# Design review: a minibinder for the aspartate carbamoyltransferase regulatory chain

Target sequence: MTHDNKLQVEAIKRGTVIDHIPAQIGFKLLSLFKLTETDQRITIGLNLPSGEMGRKDLIKIENTFLSEEQVDQLALYAPQATVNRIDNYEVVGKSRPSLPERIDNVLVCPNSNCISHAEPVSSSFAVRKRANDIALKCKYCEKEFSHNVVLAN

Starting binder, 94 residues: LRAIVREFKRQVRRHKRELKRADTIRSVRILRKKVLALLHRVVDVKFATPDTPENFQAREEMKQLSFELQRMLDVLRRRLRRLKRRFGGHDDNQ

The predicted pose of the binder on its target:
């Protein structure tokens, strides 16, 4: 079996490469975690070949580095992702997301009656892993949702 | 922890009394800011408090206080809309 040795997208000089995103999740990650709120070049590869996943998505953000919190938030929808820090065309750091206990400021509560829609408050969800999904409990309405419901929101 | 929850209860009671008297656009806006600030503190302390049997009662009390504060925000929001329709959004606290 031939190993894929080619670069799948053009290398960047400096920034972040998020690799091994499940196919079809990449656009949702950009929007959900507000990764496009920048004037830096963003390249997205969709439905790329992957030896382990069959297909994957990939995101490159030039001159931008993710905080540890931002990396770990990706575990909600891309738990097998690899986050690469690039400097001078080389990988200088590599990390995998770890599911955090709390996710702040990025998710929108699916409960239309939650005060988070009517008041100027920052969202916050307590995270709990379940057998088949991840439960997200809103700090304001105390209702619990599957992470899949929050993603579709 | 008990002392913090007791203080939260005192502040909620004070805001409830102020709610009965808030009848101008300015007084409603001021009270809304106070209630929102207390809500932030209550929910943040609750989220920072481990979910253990020892903390169960305090966490439940903070949950109920948070819902009380949220109900007060809803009342204040509706009252503000009513006052703005009547007085055009200006402060009549003269």
């Amino acid at each position: 079996m031939t190993h894929d040795n080619k670069l799948q997208v053009e290398a960047i000089k400096r920034g972040t490469v998020i690799d091994h995103i499940p196919a079809q999740i990449g656009f949702k990650l950009l929007s959900l975690f507000k990764l496009t709120e920048t004037d830096q070049r963003i390249t997205i590869g969709l439905n790329l070949p992957s030896g382990e996943m069959g297909r994957k998505d990939l995101i490159k953000i030039e001159n931008t580095f993710l905080s540890e919190e931002q990396v770990d938030q990706l575990a909600l929808y891309a738990p097998q992702a690899t986050v690469n820090r690039i400097d001078n065309y080389e990988v200088v750091g590599k990390s995998r997301p770890s599911l955090p206990e709390r996710i702040d400021n990025v998710l929108v509560c699916p409960n239309s009656n939650c005060i988070s829609h009517a008041e100027p408050v920052s969202s916050s969800f307590a995270v709990r892993k379940r057998a088949n999904d991840i439960a997200l409990k809103c700090k304001y309405c105390e209702k619990e949702f599957s992470h899949n419901v929050v993603l579709a929101n | 922890l008990r002392a913090i929850v007791r203080e939260f209860k005192r502040q909620v009671r004070r805001h409830k009394r102020e709610l009965k008297r808030a009848d101008t656009i300015r007084s409603v806006r001021i009270l809304r800011k106070k209630v929102l600030a207390l809500l932030h503190r209550v929910v943040d302390v609750k989220f920072a408090t481990p979910d253990t049997p020892e903390n169960f009662q305090a966490r439940e009390e903070m949950k109920q206080l948070s819902f009380e504060l949220q109900r007060m925000l809803d009342v204040l929001r509706r009252r503000l809309r009513r006052l703005k329709r009547r007085f055009g959004g200006h402060d009549d606290n003269q």

The site on the regulatory chain is mostly loop. One stretch presents Ile115, Ala118, Glu119, Pro120 and Val121, and another runs through Lys139, Tyr140 and Cys141 to Glu142 on a strand. The binder meets this mix of charged and nonpolar groups with helices 2 and 3.

All structures and binding effects here are predicted by computation, and none is measured in a laboratory. Each round mutates the parent, the best design so far.

## Round 1: K46N + F67I

Binder Lys46, on helix 2, forms a salt bridge with target Glu142, while Phe67, on helix 3, rests against target Cys141 and Glu142. Predicted binding is sharply reduced, and the parent stays. The variant has no reliable placement. Losing a charge pair and an aromatic ring around the same glutamate may be responsible.

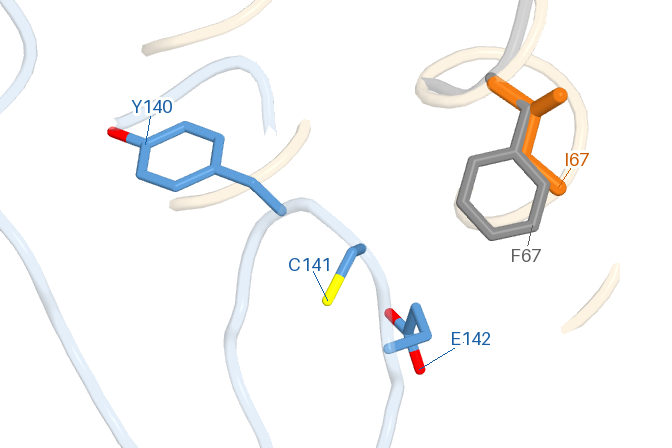
F67I overlaid on the parent's pose, with the old side chain gray, the new one orange, and target Tyr140, Cys141 and Glu142 blue. Only one of the repeated predictions is pictured each time, with dashes for its possible hydrogen bonds; the text counts only contacts that most of the models share.

## Round 2: K46R + Q70G

Binder Lys46 pairs with target Glu142. Gln70, on helix 3, lies against target Ile115 and Tyr140 and hydrogen-bonds to the Tyr140 backbone. The variant comes out far behind in the prediction and is dropped. Its position is uncertain. Arginine keeps the charge, so suspicion falls on glycine, which removes the bonding side chain and tends to destabilize helices.

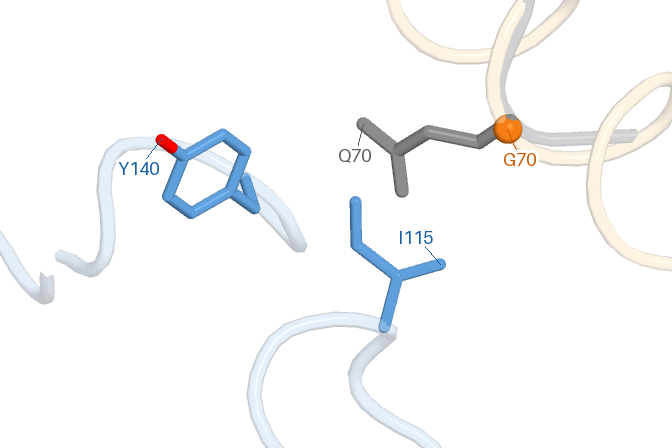
Q70G overlaid on the parent's pose, beside target Ile115 and Tyr140.

## Round 3: F47W + Q70I

Binder Phe47, on helix 2, leans on target Lys139, and Gln70 engages target Ile115 and Tyr140. The modelled interaction gets weaker, so the parent stands. Trp47 reaches target Arg102, Ala126 and Cys138 as well as Lys139. Ile70 keeps only Ile115, and binder Phe67 loses target Cys141. The added surface apparently fails to offset these losses, which include a hydrogen bond that isoleucine's side chain cannot make.

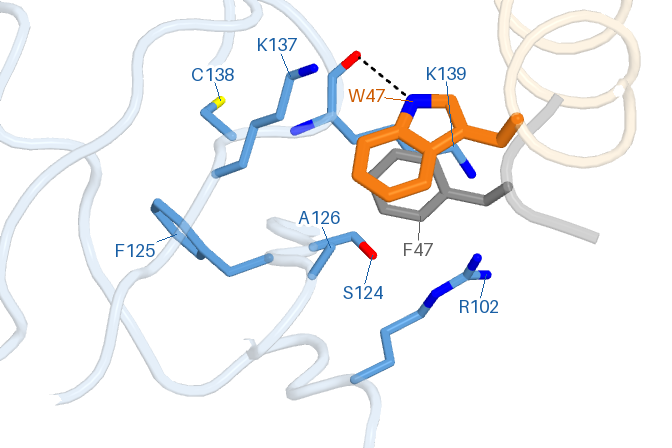
F47W with nearby target residues, including Arg102, Ala126, Cys138 and Lys139.

## Round 4: V43T + K63R

Binder Val43, on helix 2, touches target Lys139, and Lys63, on helix 3, touches target Glu142. Predicted binding is essentially unchanged, and neither mutation is kept. Both contacts persist and Arg63 adds a salt bridge to Glu142, but binder His40 loses its hydrogen bond to target Tyr140. Gain and loss may cancel.

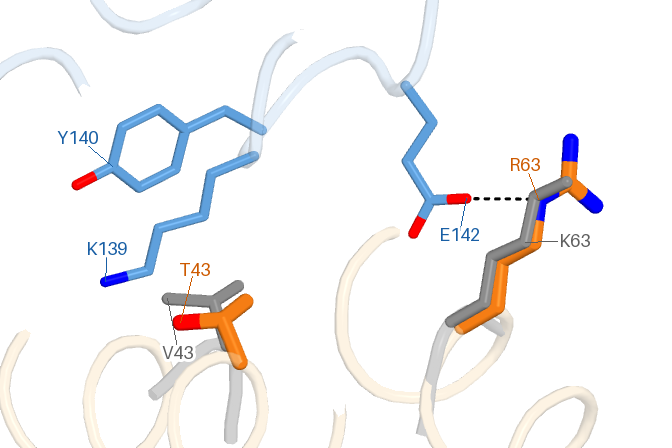
V43T + K63R with target Lys139, Tyr140 and Glu142.

## Round 5: L39F + F67Y

Binder Leu39, on helix 2, sits against target Tyr140, and Phe67 covers target Cys141 and Glu142. The pair is expected to hurt badly and is set aside. No dependable complex emerges. Both side chains grow, so crowding along this target loop is plausible.

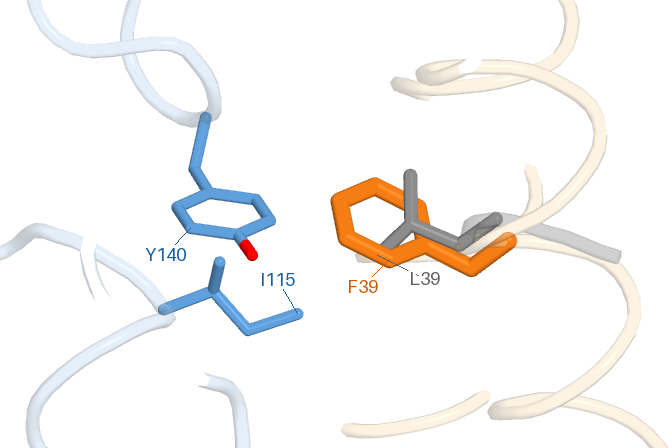
L39F with target Ile115 and Tyr140.

## Round 6: F47H + F67Y

Both binder rings become more polar: Phe47 beside target Lys139, and Phe67 beside target Cys141 and Glu142. This variant is predicted to bind far worse, leaving the parent in place. Its contacts cannot be assigned. Sharing F67Y with round 5 hints that the added hydroxyl fits poorly, though neither round isolates it.

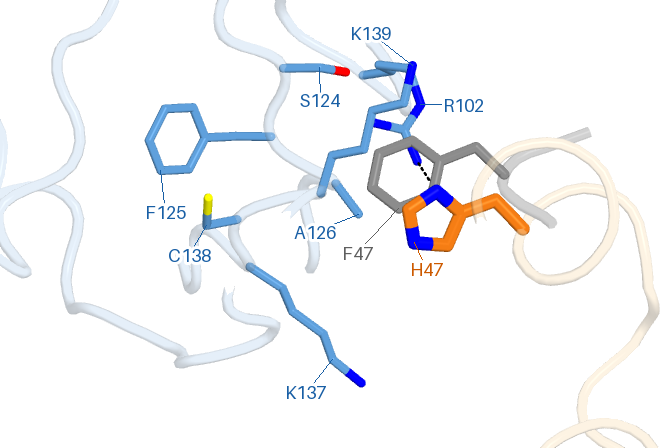
F47H with surrounding target residues, including Arg102 and Lys139.

## Round 7: L39K + L73A

Binder Leu39 contacts target Tyr140, and Leu73, on helix 3, lies along target Glu119. The modelled interaction gets much weaker, and both leucines stay. The variant finds no convincing orientation. Lysine may bring charge into a sheltered spot, while alanine is probably too short to replace leucine's packing.

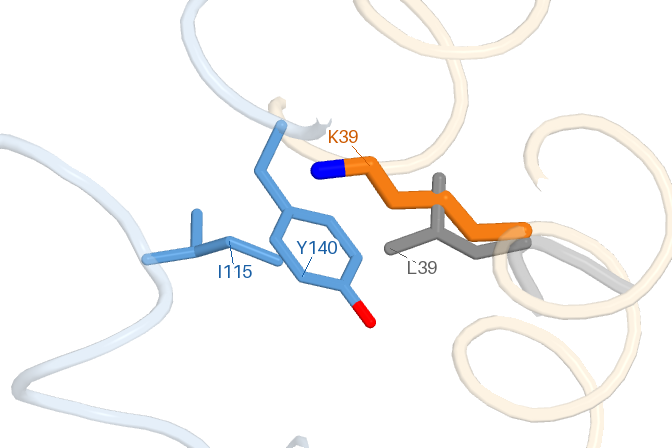
L39K overlaid on the parent's pose, near target Ile115 and Tyr140.

## Round 8: F47D + F67L

The binder gives up the rings of Phe47, against target Lys139, and Phe67, against target Cys141 and Glu142. Predicted binding is greatly reduced, so the parent is retained. The docking is unreliable. Aspartate is a poor helix former, and leucine may not reproduce the flat face of Phe67; either could contribute.

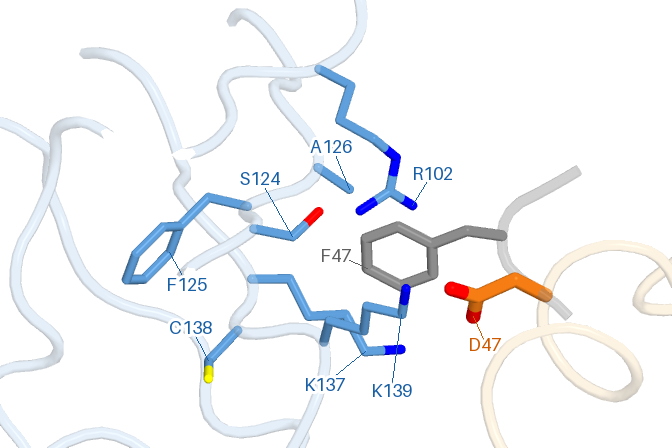
F47D amid target residues including Arg102, Lys137 and Lys139.

## Round 9: F67K + L73R

Positive charges replace binder Phe67, which touches target Cys141 and Glu142, and Leu73, which touches target Glu119. In the prediction the variant falls far behind, and it is discarded. No trustworthy arrangement is found. Although glutamates are close by, these positions may serve mainly as nonpolar packing that a charged group cannot replace.

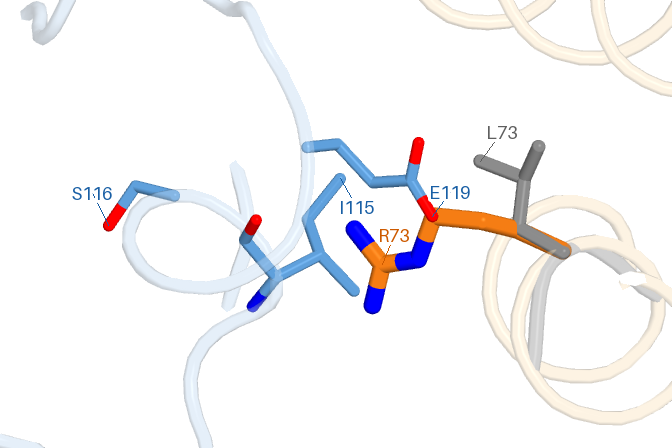
L73R overlaid on the parent's pose, with target Ile115, Ser116 and Glu119.

## Round 10: V43T + F47E

Binder Val43 and Phe47 both press against target Lys139. Together the mutations are expected to hurt severely, and the parent carries on. The bound geometry is unresolved. V43T is tolerated alongside K63R in round 4, so the trouble may lie in making both neighbours of the lysine's hydrocarbon stem polar at once.

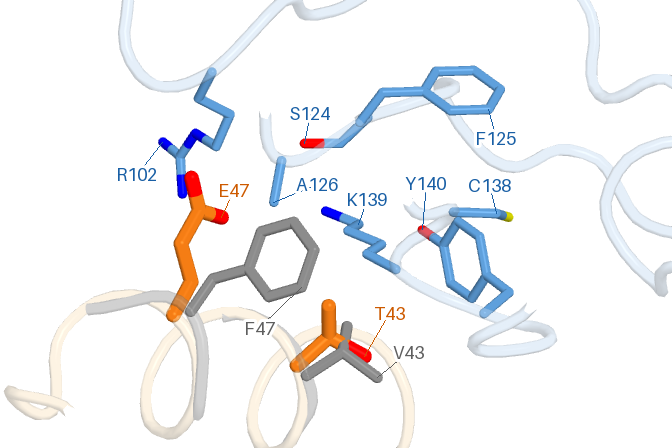
V43T + F47E overlaid on the parent's pose, with target residues including Arg102, Lys139 and Tyr140.

## Round 11: L36M + Q70L

Binder Leu36, on helix 2, meets target Pro120, while Gln70 touches target Ile115 and bonds to the Tyr140 backbone. The design is predicted to bind much worse and is not kept. It lacks a credible pose. As in rounds 2 and 3, position 70 can no longer form its hydrogen bond, a likely cost, although methionine may add to it.

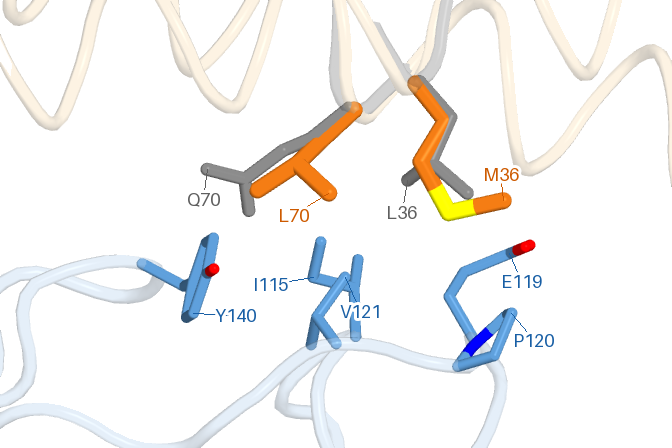
L36M + Q70L overlaid on the parent's pose, with target residues including Ile115, Pro120 and Tyr140.

## Round 12: R32D + F67V

Binder Arg32, on helix 2, makes a salt bridge with target Glu119, and Phe67 lies over target Cys141 and Glu142. The modelled interaction becomes far weaker, so the parent remains. The fit is too uncertain to inspect, but aspartate could repel Glu119, and valine offers much less surface than the ring.

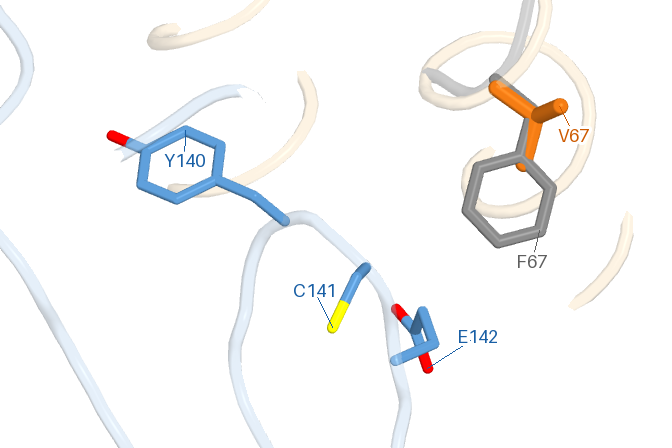
F67V overlaid on the parent's pose, beside target Tyr140, Cys141 and Glu142.

## Round 13: R32V + L73K

Binder Arg32 and Leu73 both engage target Glu119, by charge pairing and packing respectively. Predicted binding is heavily reduced, and neither mutation advances. No clear binding mode appears. A lysine at 73 seemingly cannot make up for losing both the arginine and the leucine.

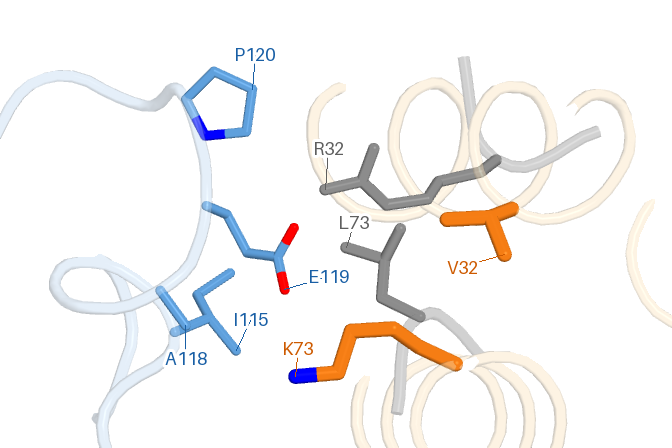
R32V + L73K with target Ile115, Ala118, Glu119 and Pro120.

## Round 14: R32F + F47H

Binder Arg32 pairs with target Glu119, and Phe47 rests on target Lys139. The variant comes out far behind in the prediction, and the parent holds. Its placement is again doubtful. Loss of the Arg32 salt bridge is a possible cause shared with rounds 12 and 13, though histidine's part cannot be separated.

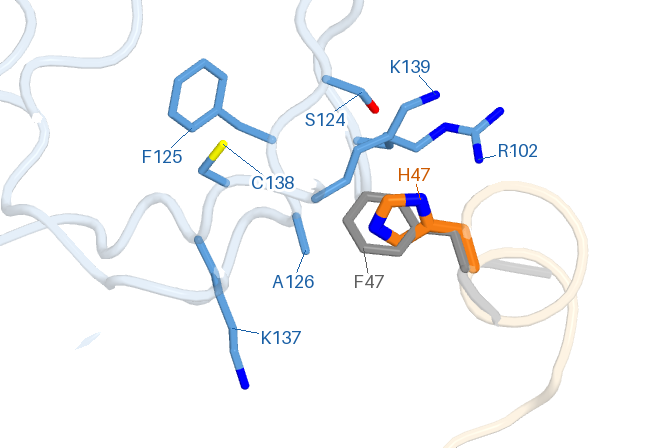
F47H overlaid on the parent's pose, near target residues including Arg102 and Lys139.

## Round 15: V43L + F47E

Binder Val43 and Phe47 share target Lys139 as their contact. Predicted binding is improved, and this variant becomes the parent. Leu43 touches both Lys139 and Tyr140 of the target, and Glu47 forms a salt bridge with target Arg102. Tyr140 meanwhile loses its packing with binder Leu39 and its hydrogen bond with binder His40.

The design in round 10 differs only in having threonine at 43, so leucine accounts for the gap between the two. Its longer nonpolar side chain may supply the packing that lets position 47 do without a ring. The gain over the starting design still belongs to the pair.

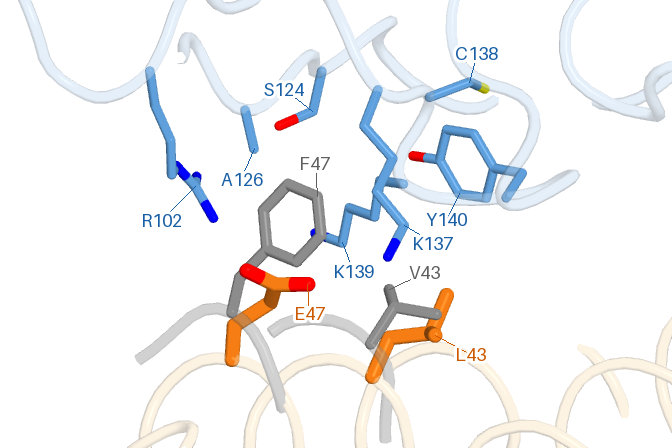
V43L + F47E with target residues including Arg102, Lys139 and Tyr140.

## Round 16: E47I + D74K

Binder Glu47 pairs with target Arg102, while Asp74, on helix 3, has no steady target contact. The modelled interaction gets stronger, and both mutations are kept. Ile47 trades the salt bridge for packing against target Arg102 and Lys139, and Lys74 only grazes target Asn113 and Ile115. Isoleucine may suit the hydrocarbon stems of the two basic residues, but the charge reversal at 74 could also matter in ways the contacts do not reveal.

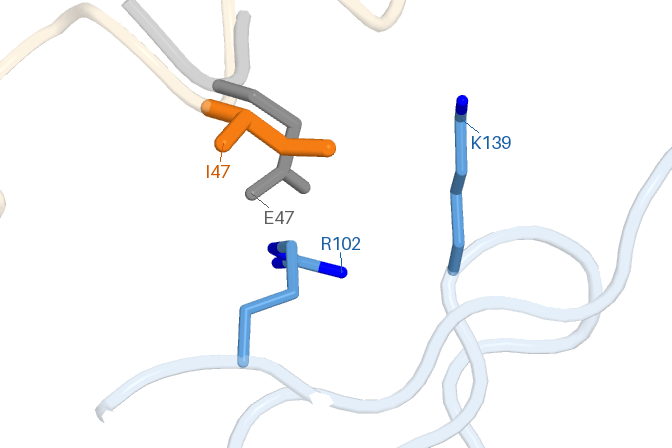
E47I with target Arg102 and Lys139.

## The final design and what the target wants

The best design comes from round 16. It carries V43L + F47I + D74K relative to the start and is predicted to bind far better, with a confidently modelled interface.

Final sequence: LRAIVREFKRQVRRHKRELKRADTIRSVRILRKKVLALLHRVLDVKIATPDTPENFQAREEMKQLSFELQRMLKVLRRRLRRLKRRFGGHDDNQ

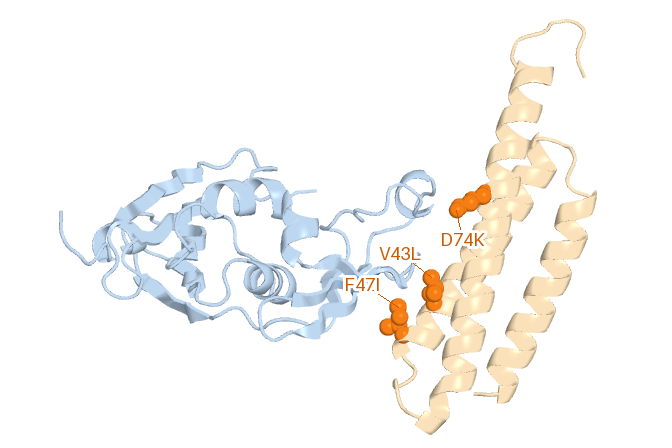
The final complex, with the target pale blue, the binder pale orange and side chains that differ from the start as orange spheres.

On binder helix 3, the predictions favor phenylalanine at 67 against target Cys141 and Glu142, glutamine at 70 to bond with the target's Tyr140 backbone, and leucine at 73 along target Glu119. On helix 2, they favor positive charges at 32 and 46, facing target Glu119 and Glu142. Every variant altering one of these positions falls behind, though always with a second mutation present. Binder Leu36, His40, Lys63 and Arg77 complete the interface at target Pro120, Val121, Glu142 and Ala118, respectively.

Around target Arg102, Lys139 and Tyr140, the predictions favor aliphatic packing from binder Leu43 and Ile47, the latter tested only together with Lys74. Glutamate at 47 also works beside Leu43, so these two positions are best chosen together. The models argue against making both polar, replacing Leu39 with an aromatic or charged residue, giving up the Gln70 hydrogen bond, or putting positive charge at 67 or 73 merely because a target glutamate is near.